User: The target is a DUF3768 domain-containing protein from Pseudomonadota.

Target sequence: MTSETTTLIAELNDLFRTTFLTGRVLMTEGVLVLPDHVQTLIVEGVQTFDAFGADNDPFGEHDFGAVTVEGHTVFWKIDYYAPDMIHGSEDPSNPAVTRRVLTIMLAREH

Starting nanobody, numbered sequentially along the chain: EVQLLESGGGEVQPGGSLRLSCAASGFTFSSYGMSWYRQAPGKQREWVSTIFPSGLTLYAESVKGRFTISRDNAKNTLYLQMSSLRAEDTAVYYCAKPKGKYLVIGADVDGLNYWGQGTLVTVKP

In silico complex, binder last:
């Protein structure tokens, strides 16, 4: 994978994570039972996340992170599927053959 | 059995307003997030807005500031208040309920939602 390809993947993932428009977002029951204001802070924390580094983002794709909100550790993760939603995408840098799923979950649910 | 029945569609002039309703039955309405989607002729169904079980709301950028999603848990009813309507808002509008205890936002390509039959909104010149 080239440096340009990785940068494009990260840009596509950032667009998706910050807007929720270019893929499917799943929020687990563990998140949905938390208090209203905590859920608001979780959504905001995921959408504004920028703390990528070598420990949590070794390939530079911006496809995983963690936020802590009022003592709750929440993971978010983007997975790349082919259009059949069964197999992995053949090229995550190409939106035409990729279906992105962002899952927002408690750390203990991963 | 899950039933979702949309109503309130019709013809409206540009800049006009409509309020859509979705009467829900067959599940504990207050426990689920609910969404509106729309499908213009010849286009794929697109996400419009979601309201969380908590009451948190999210909107597609194209409708933000013009549409308001709300719910009345006592009446098992989801609403979409549409204002400042434009020609590009012409579509069949669908109420959606996730099949499981999760929230689904954005494209629904794998059947994770139950759907109503839709209500037509036409914005005319």
């Amino acid at each position: 994978m080239t440096s340009e390809t990785t940068t494009l993947i990260a840009e596509l993932n950032d667009l998706f994570r910050t807007t929720f428009l270019t893929g499917r977002v799943l929020m687990t029951e563990g998140v949905l039972v938390l208090p209203d204001h905590v859920q608001t802070l979780i959504v905001e924390g995921v959408q504004t996340f920028d703390a990528f580094g070598a420990d949590n983002d070794p390939f530079g794709e911006h496809d995983f992170g963690a936020v802590t909100v009022e003592g709750h550790t929440v993971f978010w993760k983007i997975d790349y599927y082919a259009p059949d939603m069964i197999h992995g995408s053949e090229d995550p840098s190409n939106p035409a053959v990729t279906r992105r799923v962002l899952t927002i979950m408690l750390a203990r649910e991963h | 059995e899950v039933q979702l029945l949309e109503s309130g569609g019709g013809e409206v002039q540009p800049g006009g307003s409509l309020r859509l309703s979705c009467a829900a039955s067959g599940f504990t309405f207050s426990s689920y997030g609910m969404s509106w989607y729309r499908q213009a002729p010849g286009k794929q169904r697109e996400w419009v807005s979601t309201i969380f079980p908590s009451g948190l709301t999210l909107y597609a950028e194209s409708v933000k500031g013009r549409f308001t999603i709300s719910r009345d848990n006592a009446k098992n009813t989801l609403y979409l208040q549409m204002s400042s309507l434009r020609a590009e808002d012409t579509a069949v509008y669908y109420c959606a309920k996730p099949k499981g205890k999760y929230l689904v936002i954005g494209a629904d390509v794998d059947g994770l939602n139950y759907w109503g039959q839709g209500t037509l909104v036409t914005v005319k010149p």

Expert: Every structure and binding effect discussed here is a computational prediction rather than a measurement.

User: Does V104→D weaken or strengthen this binder's grip on the target?

Expert: It is predicted to weaken it relative to the starting design, which serves as the reference until a mutant outperforms it. V104, in the binder's CDR3 loop, rests against target R24. Aspartate could in principle pair with arginine, but the mutant has no reliable modelled pose. The nonpolar stem of R24 may matter more here than its charged tip.

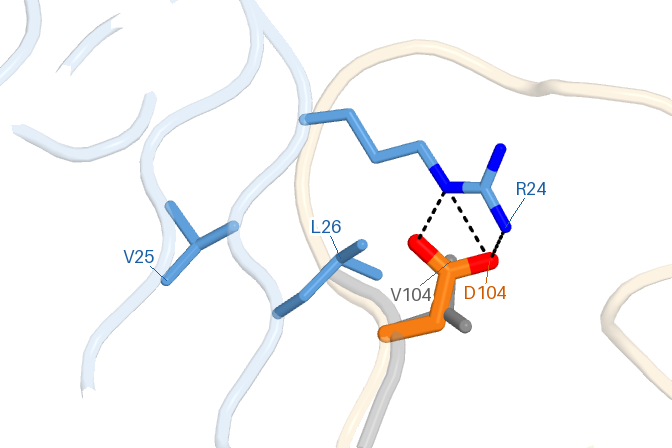
V104→D near target R24, V25 and L26, with the old side chain in gray, the new one in orange and the target's residues in blue. In every panel, a dashed line is a polar contact in that particular model; the discussion ignores those that don't recur across predictions.

User: Explain what V104→W does to binding.

Expert: It impairs predicted binding, so V104 stays. Tryptophan keeps the position hydrophobic, yet the binder can no longer be placed with confidence. Together with the aspartate result, this suggests that the spot beside target R24 suits a side chain that is both nonpolar and compact.

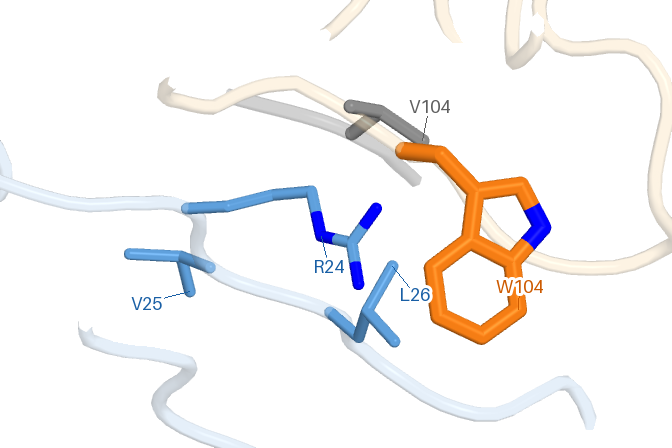
V104→W laid onto the reference pose, with target R24, V25 and L26.

User: Identify the impact of D110→Q on binding strength.

Expert: Computed binding strength decreases. D110 in CDR3 only grazes target R24 and M85, and with glutamine the binding mode becomes uncertain. Losing a negative charge near R24 could remove some attraction, though such faint contacts do not settle the cause.

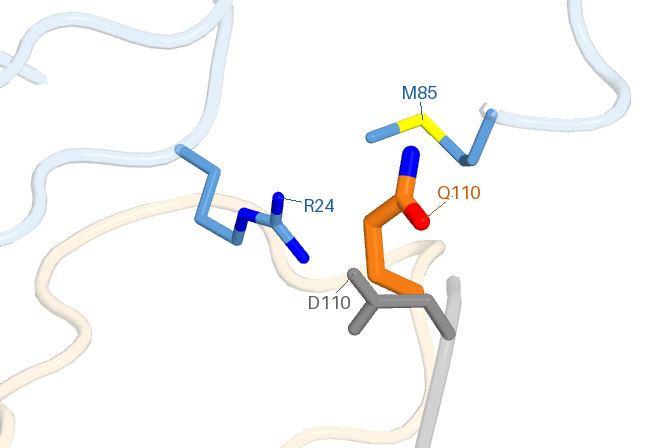
D110→Q overlaid on the reference pose, beside target R24 and M85.

User: If I introduce I105→L, what happens to binding?

Expert: Binding is expected to decrease. I105 in CDR3 lies against target F20 and V25, and its backbone forms a hydrogen bond with that of V25. Leucine has the same volume but branches differently, and it yields no dependable pose. This hydrophobic patch seems sensitive to shape.

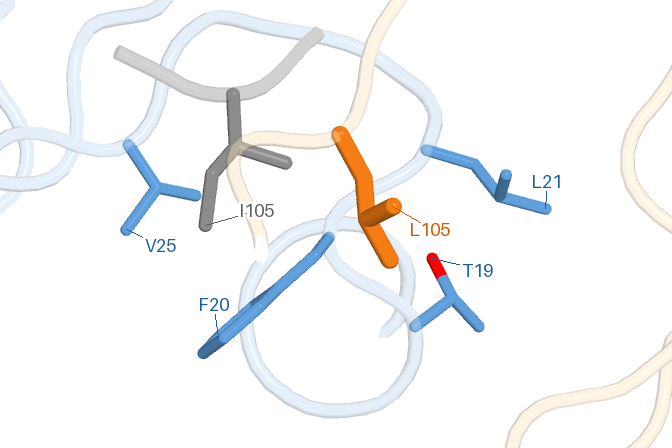
I105→L with target T19, F20, L21 and V25.

User: Is the I105→A mutant a stronger binder than the reference?

Expert: No, it is predicted to be weaker, and its position on the target is unresolved. Alanine can in principle keep the backbone hydrogen bond to target V25, but its methyl group probably covers too little of F20 and V25 to replace isoleucine.

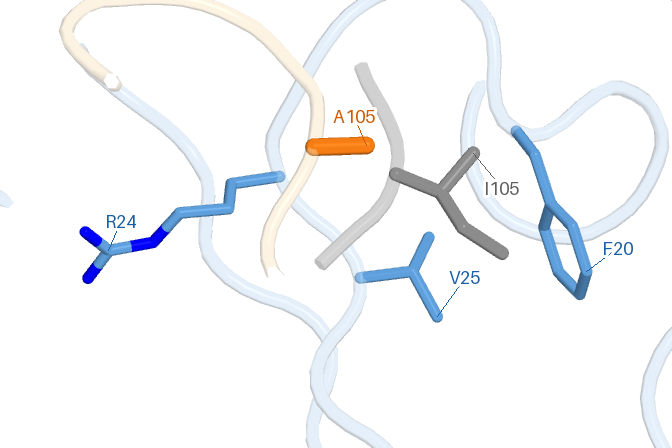
I105→A laid onto the reference pose, near target F20, R24 and V25.

User: Is this binder improved by L103→D?

Expert: It appears not; modelled binding worsens. L103 in CDR3 makes a backbone-to-backbone hydrogen bond with target M27 and nestles against M27 and L32. No convincing complex emerges with aspartate, plausibly because burying a charge against these nonpolar side chains is costly.

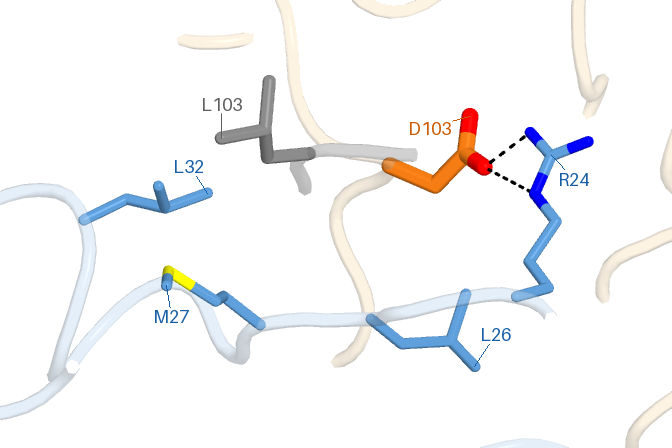
L103→D with target R24, L26, M27 and L32.

User: Does L112→F weaken or strengthen the grip?

Expert: It weakens the predicted grip. L112, late in CDR3, leans on target R24. Aromatic rings can stack on arginine, but this mutant gives no trustworthy pose to support that. A larger, rigid hydrophobic group may fit poorly beside this charged residue.

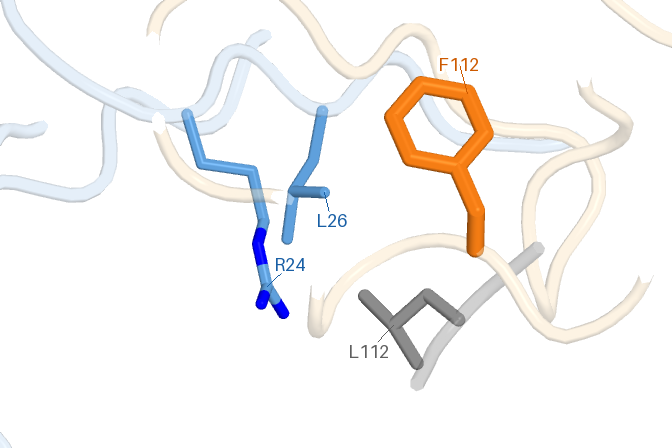
L112→F beside target R24 and L26.

User: Explain what D110→W does to binding.

Expert: It impairs computed binding. A large ring replaces an aspartate that only brushes target R24 and M85, and the binder's placement becomes doubtful. Both glutamine and tryptophan remove the charge and both lose, which hints that the acid helps through longer-range attraction or by shaping the loop.

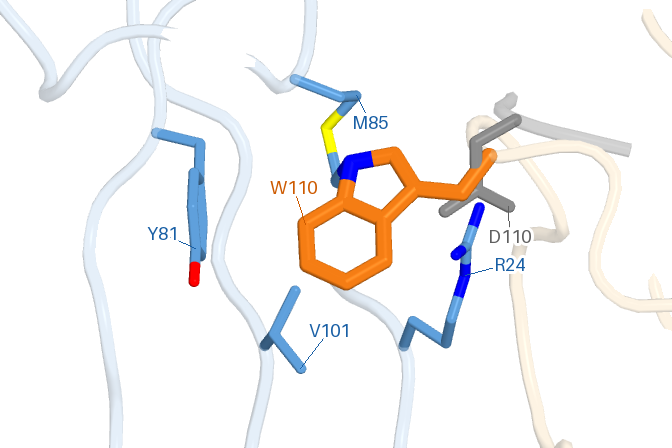
D110→W with target R24, Y81, M85 and V101.

User: Identify the impact of L103→W on binding strength.

Expert: Predicted binding strength decreases. Leucine's fit against target M27 and L32 gives way to a poorly defined complex. Since tryptophan is also hydrophobic, its bulk is the likelier problem, perhaps disturbing the backbone pairing with M27. The reference keeps L103.

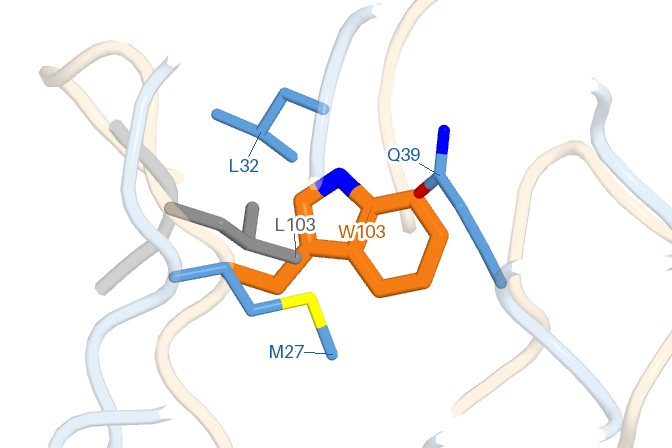
L103→W near target M27, L32 and Q39.

User: Suppose I introduce A107→P. What happens to binding?

Expert: Binding decreases in the prediction. A107 in CDR3 makes only glancing contact with target G23 and R24, and the proline mutant has no secure pose. Proline restricts the backbone and removes its amide hydrogen, either of which could keep the loop from settling along the target.

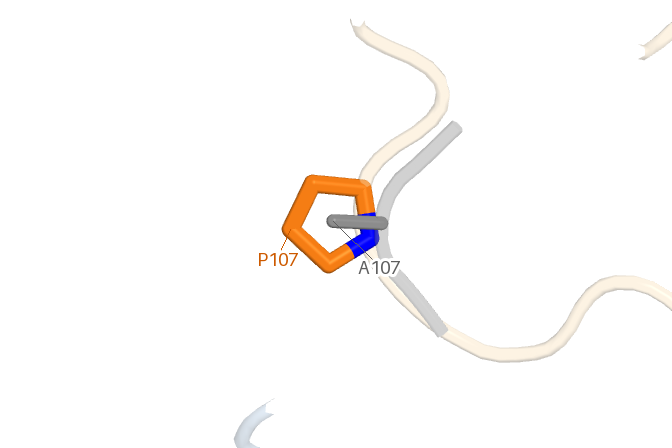
A107→P, with no target residue close enough to be drawn.

User: Is the L58→V mutant a stronger binder than the reference?

Expert: No, it is modelled as weaker. L58 in CDR2 just reaches target F20 and V43, and with valine the arrangement is uncertain. The shorter side chain may fall short of that nonpolar surface, although the original contacts are too light to explain the result firmly.

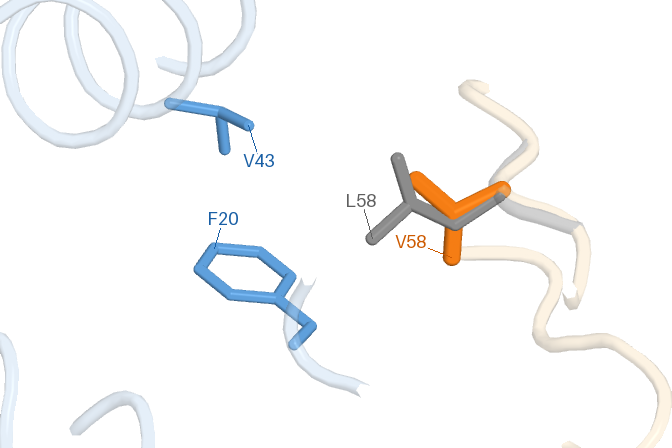
L58→V overlaid on the reference pose, with target F20 and V43.

User: Is this binder improved by G106→R?

Expert: It appears not; predicted binding worsens. G106 in CDR3 skims target F20 and G23. Arginine adds a long, charged side chain where there is none, and no reliable pose results. Crowding or a change in loop shape could be responsible.

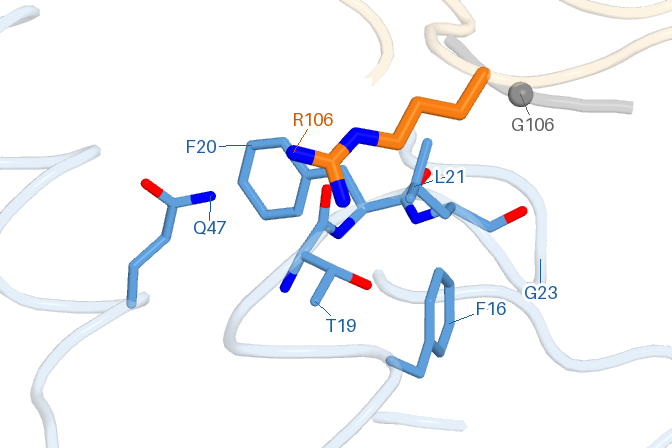
G106→R laid onto the reference pose, among target residues including F20, L21 and G23.

User: Does G106→T weaken or strengthen the grip?

Expert: It is expected to weaken it. Threonine is much smaller than arginine and uncharged, yet it too leaves the complex ill-defined. The loop may need glycine's small size or backbone freedom to pass target F20 and G23. The starting design remains the reference.

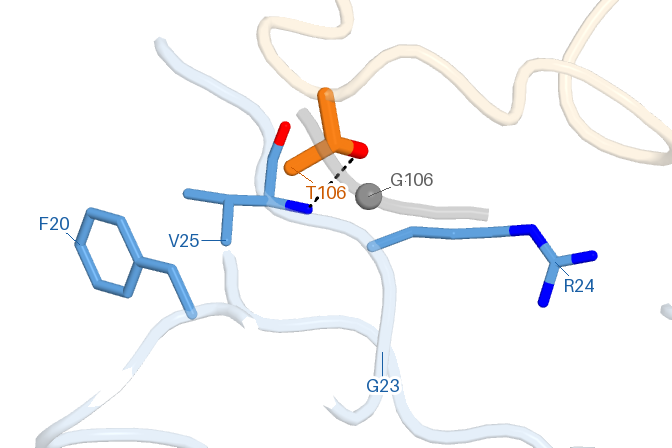
G106→T with target F20, G23, R24 and V25.

User: Explain what L112→Q does to binding.

Expert: It greatly enhances predicted binding, and this mutant becomes the reference. Glutamine sits against target R24, as leucine does. Its flexible, polar side chain may suit an arginine neighbour better than leucine or phenylalanine, although no hydrogen bond between them is predicted.

Contacts also shift elsewhere. Binder L56 gains target Q39, and binder Y102 gains target L26 and T28, while binder I105 loses target F20 and binder V109 loses target M85. Part of the benefit may therefore come from the binder seating itself differently.

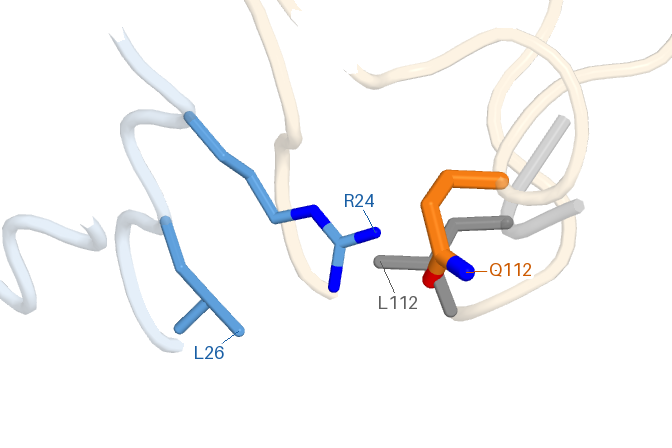
L112→Q beside target R24 and L26.

User: With Q112 carried forward, identify the impact of I105→F on binding strength.

Expert: Computed binding strength increases greatly, so the reference now carries both substitutions. Phenylalanine keeps the packing and backbone hydrogen bond with target V25, and also reaches F20, a contact that isoleucine lacks in the Q112 background. A broad aromatic ring plausibly spans this patch better. The gain comes despite lost contacts between binder F52 and target Q39, binder Y102 and target T28, and binder V104 and target L26.

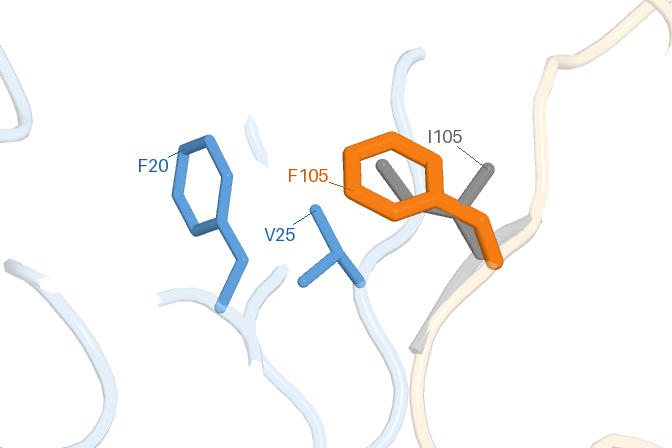
I105→F with target F20 and V25.

User: If I introduce F105→V, what happens to binding?

Expert: Predicted binding decreases sharply, so F105 stays. The ring bridges target F20 and V25, whereas the valine mutant cannot be placed reliably. Valine is probably too short to cover both.

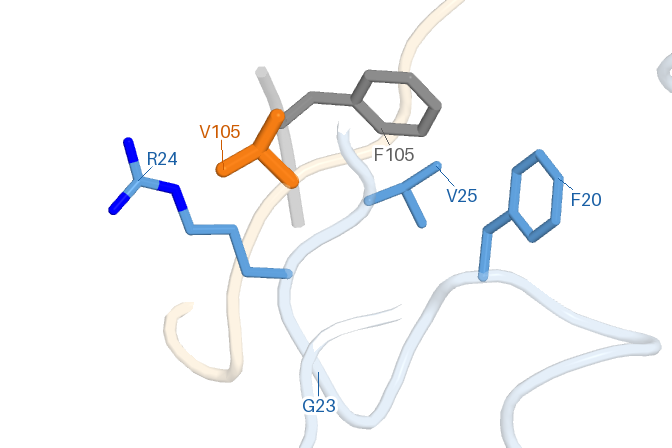
F105→V near target F20, G23, R24 and V25.

User: Is the F105→L mutant a stronger binder than the reference?

Expert: No, it is predicted to be far weaker, with no well-defined pose. Leucine is longer than valine but lacks the flat ring that meets target F20 and V25. It loses to isoleucine in the starting design and to phenylalanine here, so hydrophobicity alone seems insufficient.

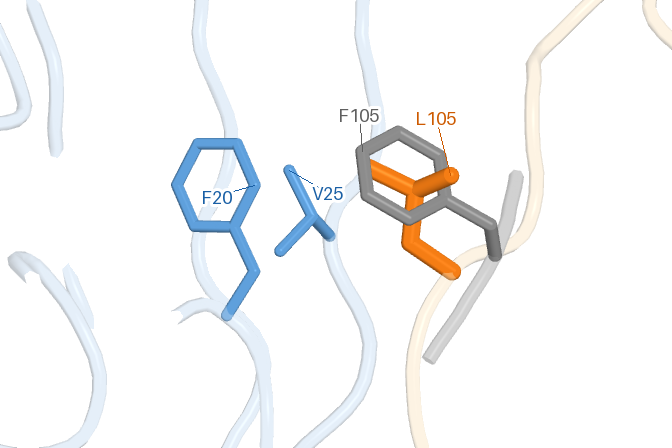
F105→L with target F20 and V25.

User: Is this binder improved by F52→I?

Expert: It appears not; modelled binding worsens, and F52 stays. In CDR2, F52 touches target M27, L32 and V43. Isoleucine keeps M27 and L32 but loses V43, suggesting that the ring's longer reach is useful across this nonpolar surface.

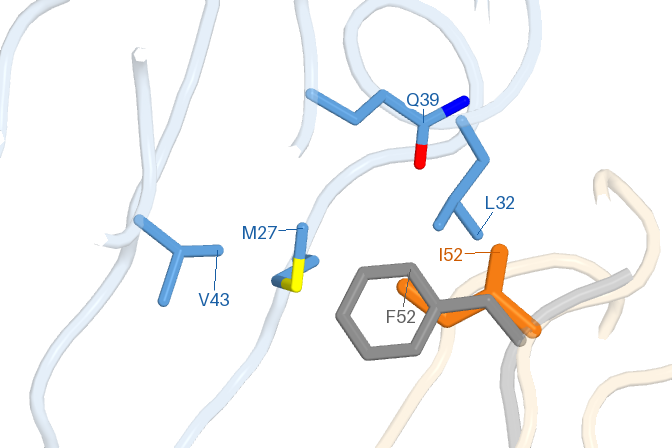
F52→I with target M27, L32, Q39 and V43.

User: Which design is best overall?

Expert: The nanobody carrying L112→Q and I105→F. It is predicted to bind far better than the starting design, and its interface is modelled with confidence.

Final sequence: EVQLLESGGGEVQPGGSLRLSCAASGFTFSSYGMSWYRQAPGKQREWVSTIFPSGLTLYAESVKGRFTISRDNAKNTLYLQMSSLRAEDTAVYYCAKPKGKYLVFGADVDGQNYWGQGTLVTVKP

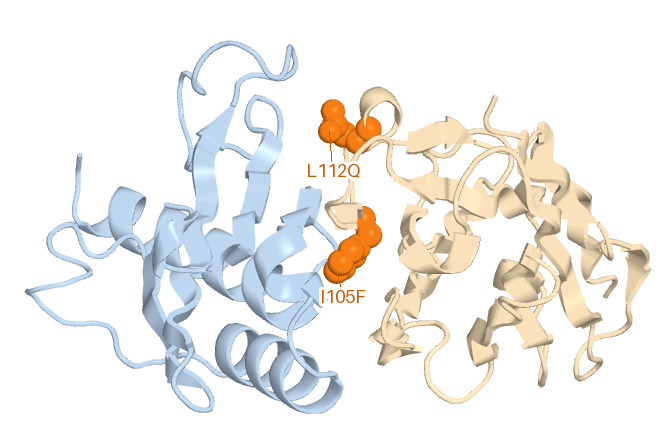
The whole final complex, with the target in pale blue, the binder in pale orange and the side chains changed by I105→F and L112→Q as orange spheres.

User: What does this target want from a binder?

Expert: The predictions favor a CDR3 that pairs with the target's backbone, through hydrogen bonds from binder L103 to target M27, F105 to V25, and A107 to G23 and R24. Well-fitted nonpolar side chains accompany this pairing: phenylalanine at 105 over target F20 and V25, leucine at 103 against M27 and L32, and phenylalanine at 52 across M27, L32 and V43. Binder W47, in the framework, covers target F20 and L21, and binder L58 also meets F20.

Around target R24, they favor compact valine at 104 and polar glutamine at 112. Binder V109 also touches R24, while binder D108 makes a backbone hydrogen bond to it and a salt bridge with target R99. Further contacts join binder S54 to target D36, L56 to Q39 and T40, K101 to E29, and Y102 to L26. No mutant tests those residues, or W47, D108 and V109, so their preferences remain open.

The predictions argue against aspartate or tryptophan at 103 and 104, smaller aliphatic residues at 52 and 105, leucine or phenylalanine at 112, and proline at 107. They also favor keeping L58, G106 and D110, a reminder that light contact with the target does not make a position free to change.